Substitutions in a minibinder against a blue copper domain protein

The target was a blue (type 1) copper domain-containing protein from unclassified Gemmatimonadota.

Target sequence: MPVTVIDSMHVIVAMRDFAFHPDSIAVPPGGTVTWVNCEDVGVEPHTTTSDTTGIWDSSDLSPGARFSHRFPAVGVFPYHCTPHRSIGMVGKVVVR

Starting binder sequence: QKYKASFEEFLSVLLEVIRLWANGNKRSARILHRKLMKALRENPEIEKEAKRNRAIAKLYRKGFKIAAKEGLNFKNTKELLAWLKSLQ

A model of the two together, with the target as the first chain:
């Protein structure tokens, strides 16, 4: 399912075709990002996992699943899909 | 900035391409294979490692082109497993 809602405090990121869409986003402090797995049924899971250990890790998200994280503090938060990091499935959340 | 992927990570993605193709997810298999080939071109250290490791050398020369472009041309599962073992 495509992501349908975007505003300044809640941004939706789709995971499809082994990429994040969009792969760079901005939210103000206190904003929430929701990742939605939009792959076809039968495609193996994705994750959204912060590059810095311990900030967030969705674990496996199968097609149709979603994960949300609230960003309270200003910063730059690079992240990846763990099983597909090697082929460049990466993104960035800028909180400003 | 640049994440340095291991040989095992690239092998894992190749196996995923094969599973997607075998399961009928051919669109996703083709996309993943294209991204894998791009990632391999961008990681020359894996190419150096491939000269010391037959499995990666076969990935660079033959395996990915066959899996993605012409479809897997194995008669049965035993041939697929033998081919995967030959990449080691």
């Amino acid at each position: 399912m495509p992501v349908t809602v975007i505003d300044s405090m809640h941004v939706i990121v789709a995971m499809r075709d082994f990429a994040f869409h969009p792969d760079s986003i901005a939210v103000p402090p206190g904003g929430t990002v929701t990742w939605v797995n939009c792959e076809d049924v039968g495609v193996e899971p994705h994750t959204t996992t912060s590059d810095t250990t311990g900030i967030w890790d969705s674990s496996d998200l199968s097609p149709g699943a979603r994960f949300s994280h609230r960003f309270p503090a200003v910063g730059v938060f690079p992240y990846h899909c763990t099983p597909h990091r090697s082929i460049g499935m990466v993104g960035k959340v800028v909180v400003r | 900035q640049k994440y340095k992927a291991s040989f095992e990570e690239f092998l894992s993605v190749l196996l995923e391409v094969i599973r997607l193709w075998a399961n009928g997810n051919k669109r996703s298999a083709r996309i993943l294979h294209r991204k894998l080939m791009k990632a391999l071109r961008e990681n020359p250290e894996i190419e150096k490692e491939a000269k010391r490791n037959r499995a990666i050398a076969k990935l660079y020369r033959k395996g990915f082109k066959i899996a993605a472009k012409e479809g897997l041309n194995f008669k049965n599962t035993k041939e697929l497993l033998a081919w995967l073992k030959s990449l080691q």

No experiment stands behind the structures or binding outcomes given here; all are predictions.

The first step, E16S, replaced a glutamate in the binder's first helix that hydrogen-bonded to target His84 and packed against both it and the like-charged Glu44. The binder with E16S was predicted to be comparable to the baseline (the best design so far), which was retained. Ser16 hydrogen-bonded to Glu44 instead, and binder Arg19 gained a hydrogen bond to the backbone of target Gly42. These bonds and the relief of charge repulsion may have offset the loss of His84.

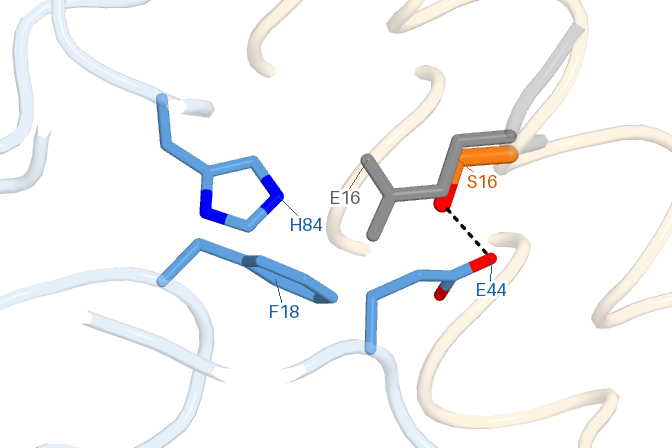
E16S near target Phe18, Glu44 and His84, with the old side chain gray, the new one orange and target residues blue. Only one of the repeated predictions is pictured each time, with dashes for its possible hydrogen bonds; the text counts only contacts that most of the models share.

A39V enlarged a second-helix alanine that rested against target Ile87. With it in place, the binder was predicted to bind about as before, and the baseline stood. Val39 still touched Ile87, but binder Leu36 lost that contact, and Tyr3 replaced Phe10 against target Ser86. The added bulk apparently only redistributed the packing.

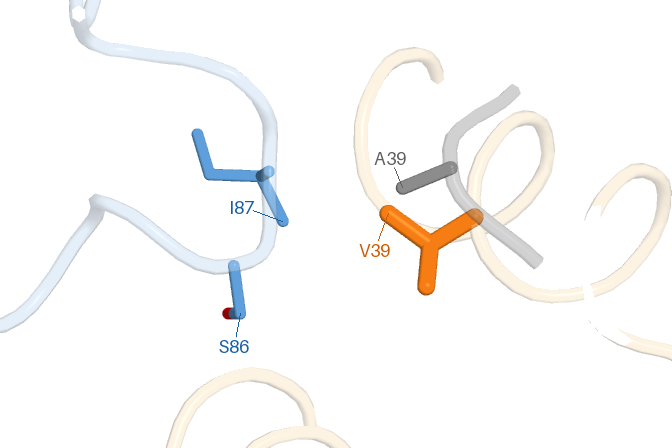
A39V beside target Ser86 and Ile87.

S28T added a methyl group to a second-helix serine lying against target Phe18. Modelled in complex, the variant appeared to be a stronger binder, and it became the baseline. Thr28 reached target Val43 as well as Phe18, and this extra nonpolar contact probably helped. Binder Arg19 also gained the backbone hydrogen bond to target Gly42, while Asn25 lost one to target Val41.

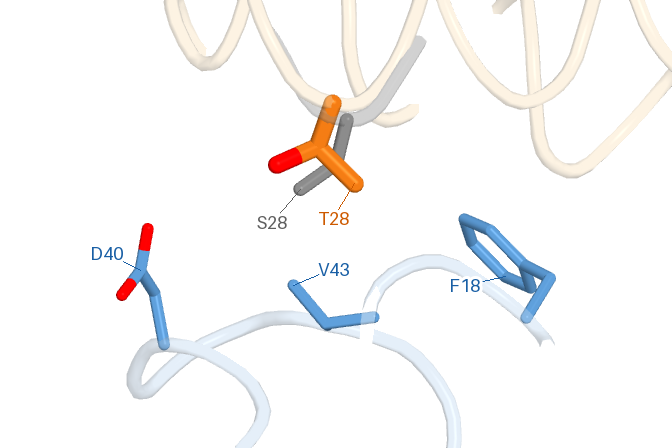
S28T among target Phe18, Asp40 and Val43.

The next step combined L20F, L32I and A39V, at binder positions that contacted target Val43, Phe18 and Ile87, respectively. This was predicted to be a far weaker binder than the baseline and was dropped. All three contacts persisted and Phe20 also reached target Glu44, but binder Glu16 lost its packing on His84 and Arg19 its bond to Gly42. Since A39V alone had been neutral, the bulky ring at 20 or the branched isoleucine at 32 was the likelier cause.

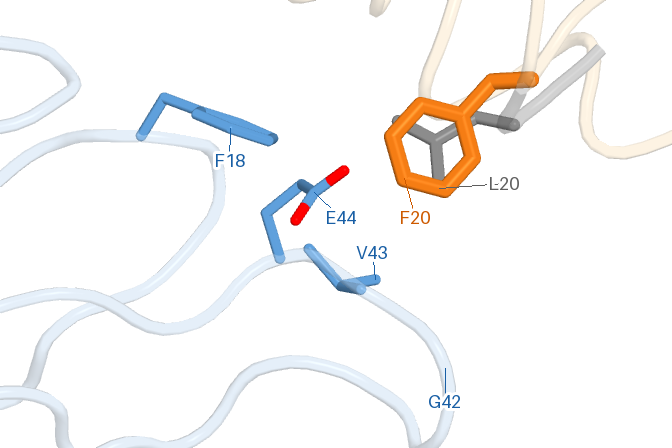
L20F near target Phe18, Gly42, Val43 and Glu44.

R19Q, N25Q and T28D were tested together. Binder Arg19 had bonded to target Gly42 and formed a salt bridge with Glu44, loop residue Asn25 had grazed Asp40 and Val43, and Thr28 had contacted Phe18 and Val43. With these substitutions, predicted binding fell sharply, and they were discarded. No reliable bound arrangement emerged. Removing a positive charge and adding a negative one plausibly disfavored this acidic part of the target.

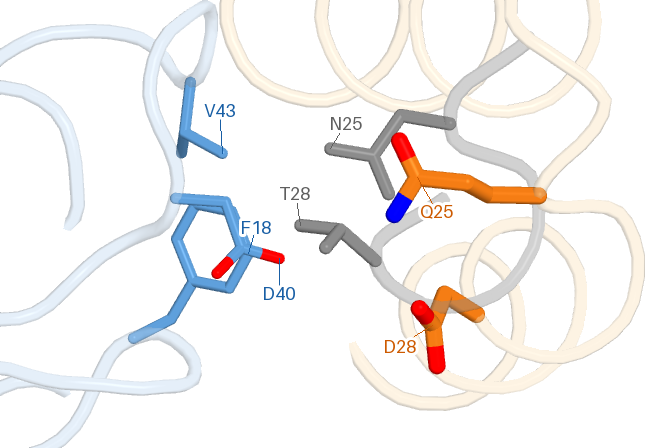
T28D and N25Q, laid onto the baseline pose, near target Phe18, Asp40 and Val43.

E9R, L20I and K35P followed. Binder Glu9 had only brushed target Ser86, Leu20 had rested on Val43, and Lys35 had lain across Phe18 and Ile87. The modelled variant seemed a much weaker binder and was set aside. Its placement on the target was too uncertain to assign contacts. Proline may have disrupted the second helix, although its effect was not isolated.

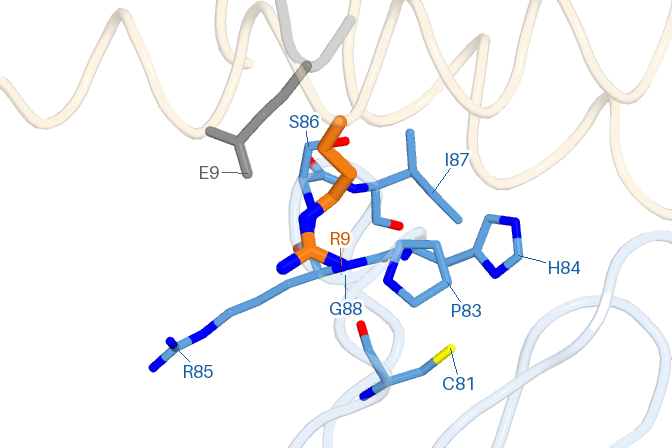
E9R, laid onto the baseline pose, beside the target segment that includes His84, Arg85, Ser86 and Ile87.

E9L, R19A and T28E altered the binder residues that met target Ser86, Gly42 and Glu44, and Phe18 and Val43, respectively. This binder was predicted to be far weaker than the baseline, which was kept. Again the model could not place it with confidence. Like the T28D variant, it had lost Arg19 and gained an acid at 28, suggesting the same electrostatic mismatch.

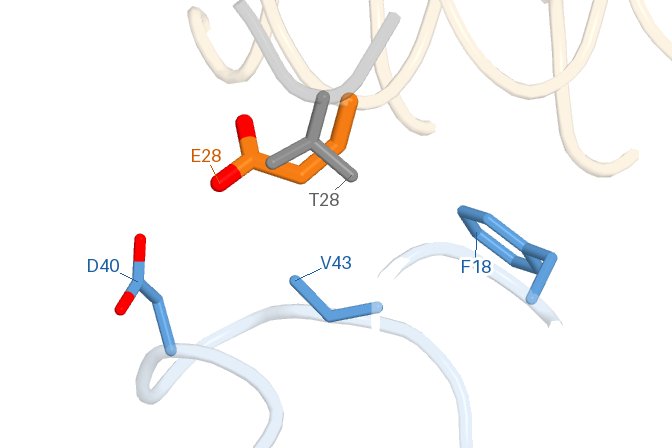
T28E near target Phe18, Asp40 and Val43.

N25R, K35L and L36F changed the asparagine at the edge of target Asp40 and Val43, the lysine spanning Phe18 and Ile87, and a leucine against Ile87. Once they were introduced, the binder was predicted to bind more loosely, so none was kept. Arg25 hydrogen-bonded to the target's Val41 backbone, but Leu35 no longer reached Phe18, Phe36 scarcely met Ile87, and binder Arg27 lost a salt bridge to target Asp40. The more hydrophobic side chains apparently fitted less well.

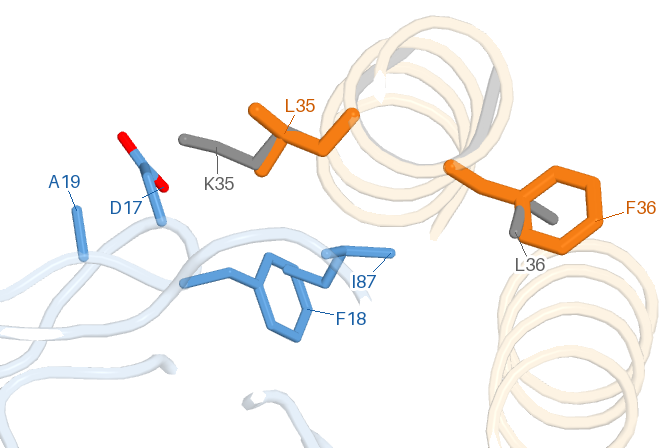
K35L and L36F near target Asp17, Phe18, Ala19 and Ile87.

F10A, R19Y and L32V replaced the binder's phenylalanine against target Ser86, its arginine at Gly42 and Glu44, and its leucine against Phe18. The variant appeared to be a weaker binder in the model and was not carried forward. Ala10 made no lasting contact, Tyr19 kept the Gly42 bond without the salt bridge, and Val32 still touched Phe18. Binder Thr28 also slipped off target Val43. These losses probably outweighed new peripheral contacts with target Ser86 and Asp40.

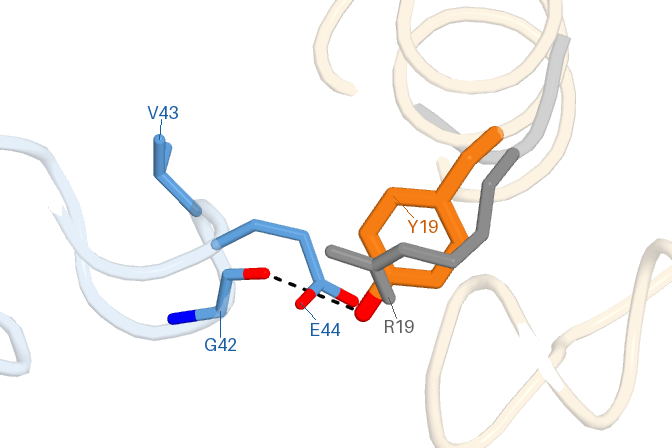
R19Y beside target Gly42, Val43 and Glu44.

V13W, E16K and L20M all fell in the first helix, where the original residues contacted target Ile87, Glu44 and His84, and Val43, respectively. The resulting binder was predicted to be much weaker than the baseline and was rejected. Trp13 spread over target Pro83, His84 and Ile87 and hydrogen-bonded to Ser86, while Lys16 formed a salt bridge with Glu44. However, Met20 left Val43, and binder Ala5 and Phe10 came away from Ser86. The large indole may have displaced its neighbors despite its own added contacts.

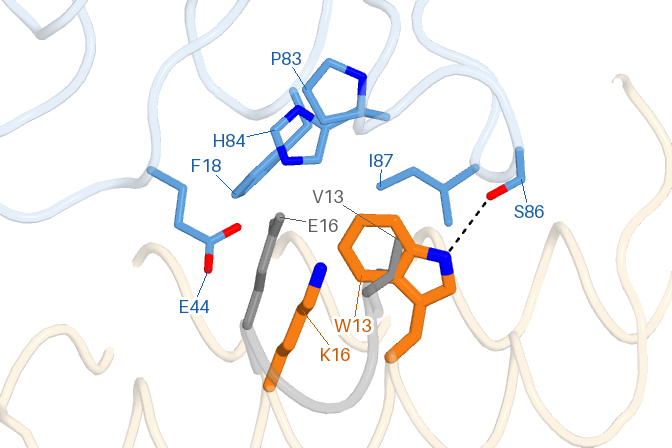
V13W and E16K near target Phe18, Glu44, Pro83, His84, Ser86 and Ile87.

S6T, R27K and T28A came next. Binder Ser6 had no persistent target contact, Arg27 formed salt bridges with Asp17 and Asp40 while lying near the like-charged Arg16, and Thr28 touched Phe18 and Val43. With all three in place, the binder was expected to bind less tightly, and the baseline was unchanged. Thr6 and Lys27 made no steady contacts, and Ala28 retained only Phe18. Losing the salt bridges, the Val43 contact or both could explain the decline.

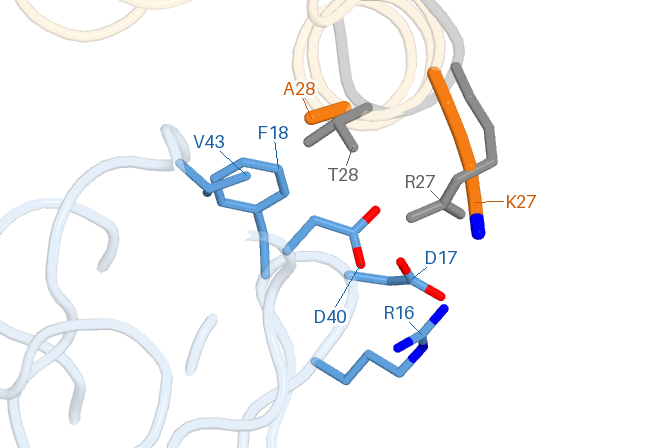
T28A and R27K near target Arg16, Asp17, Phe18, Asp40 and Val43.

T28K was combined with H33F and I46T. Of the three binder residues, only Thr28 consistently touched the target, at Phe18 and Val43. Modelled in complex, this variant seemed a stronger binder, and it became the new baseline. Lys28 kept both contacts and added salt bridges to target Asp17 and Glu39, while Phe33 and Thr46 stayed off the interface. Binder Ile31 gained contact with Phe18, although Arg19 lost its Gly42 bond and Arg27 its Asp40 bridge. Lysine's nonpolar stem and charged tip offered the likeliest explanation, but the substitution was not tested alone.

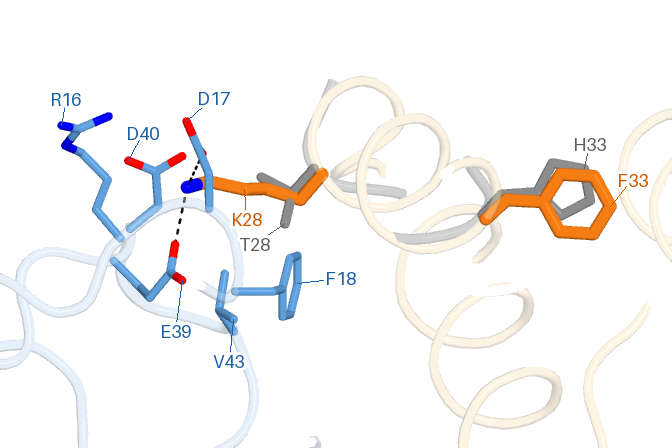
T28K and H33F, with target Arg16, Asp17, Phe18, Glu39, Asp40 and Val43.

E16H replaced the glutamate that packed against target Glu44 and hydrogen-bonded to His84. The binder with E16H was predicted to be far weaker than the baseline and was discarded. It shifted on the target, with His16 now bonding to Asp17 and touching Phe18, and binder Ala5, Glu9 and Phe10 all leaving Ser86. Because serine had been tolerated at 16 earlier, a poor fit of the ring seemed more likely than a need for the acid.

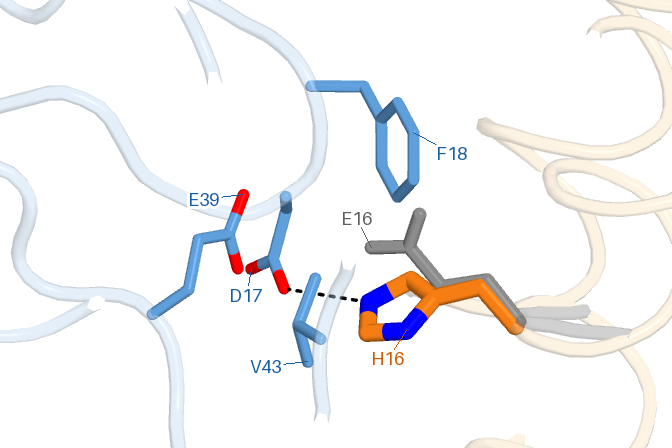
E16H, with the baseline binder laid onto the variant's pose, near target Asp17, Phe18, Glu39 and Val43.

L36M exchanged a second-helix leucine in contact with target Ile87. With methionine there, predicted binding was essentially unchanged, and leucine was retained. Met36 made the same contact, suggesting that either aliphatic side chain could fill the space.

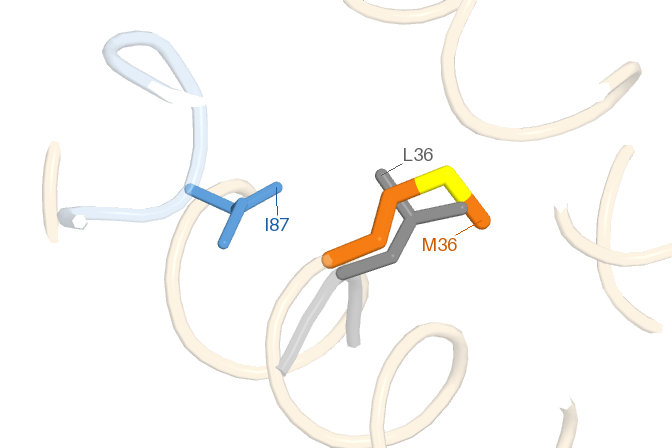
L36M beside target Ile87.

E9H, K28R and L32M altered the binder's glutamate against target Ser86, its lysine at Asp17, Glu39, Phe18 and Val43, and its leucine against Phe18 and Ile87. The modelled variant appeared to bind more weakly and was dropped. His9 and Met32 preserved their contacts. Arg28 added a salt bridge to target Asp40 but left Phe18, while binder Ile31 also lost Phe18 and Leu20 lost Val43. The extra charge pairing may not have repaid the lost packing.

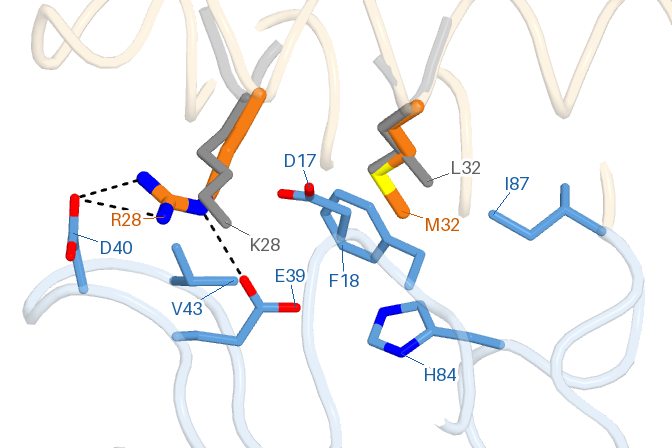
K28R and L32M near target Asp17, Phe18, Glu39, Asp40, Val43, His84 and Ile87.

F10M, E16Q and A39L changed binder residues that contacted target Ser86, Glu44 and His84, and Ile87, respectively. This binder was predicted to be much weaker than the baseline, which remained in place. Gln16 kept the His84 hydrogen bond, but Met10 lost steady contact and Leu39 only skimmed Ser86 and Ile87. Binder Leu32 and Leu36 both came off Ile87, possibly because leucine at 39 was large enough to hold the helix away.

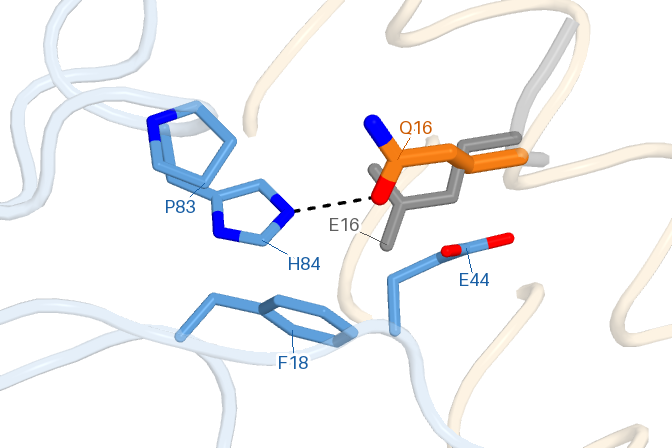
E16Q near target Phe18, Glu44, Pro83 and His84.

The best design overall came from the step combining T28K, H33F and I46T, and differed from the start by S28K, H33F and I46T. It was predicted to bind far better than the starting binder, with a confidently modelled interface.

Final binder sequence: QKYKASFEEFLSVLLEVIRLWANGNKRKARILFRKLMKALRENPETEKEAKRNRAIAKLYRKGFKIAAKEGLNFKNTKELLAWLKSLQ

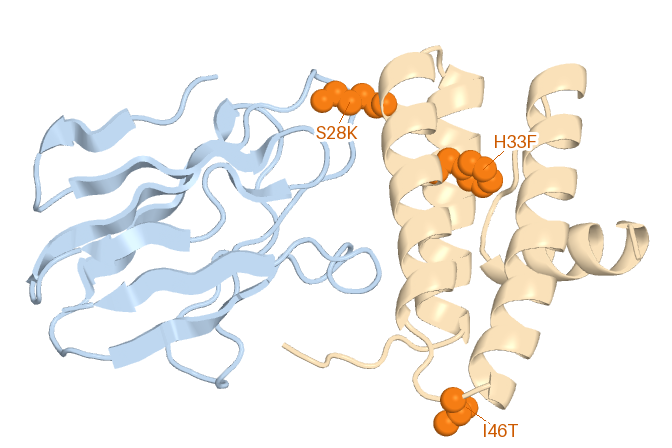
The final complex, with the target pale blue, the binder pale orange and the side chains that differ from the start as orange spheres.

Overall, the predictions favored close packing on target Phe18, Val43 and Ile87, with a positive charge facing the adjacent acids. Lysine at binder position 28 supplied both packing and charge, reaching target Asp17 and Glu39. Medium aliphatic residues at 13, 20, 31, 32 and 36, the long stem of Lys35, and alanine or valine at 39 suited the nonpolar surface. Phe10 lay against target Ser86, and glutamate or serine was acceptable at 16, facing Glu44.

The predictions disfavored histidine at 16. On the weaker evidence of combined substitutions, they also argued against acids at 28, removal of Arg19 or Arg27, proline in the second helix, and bulkier residues at 13, 20, 36 or 39 that cost their neighbors contact with the target.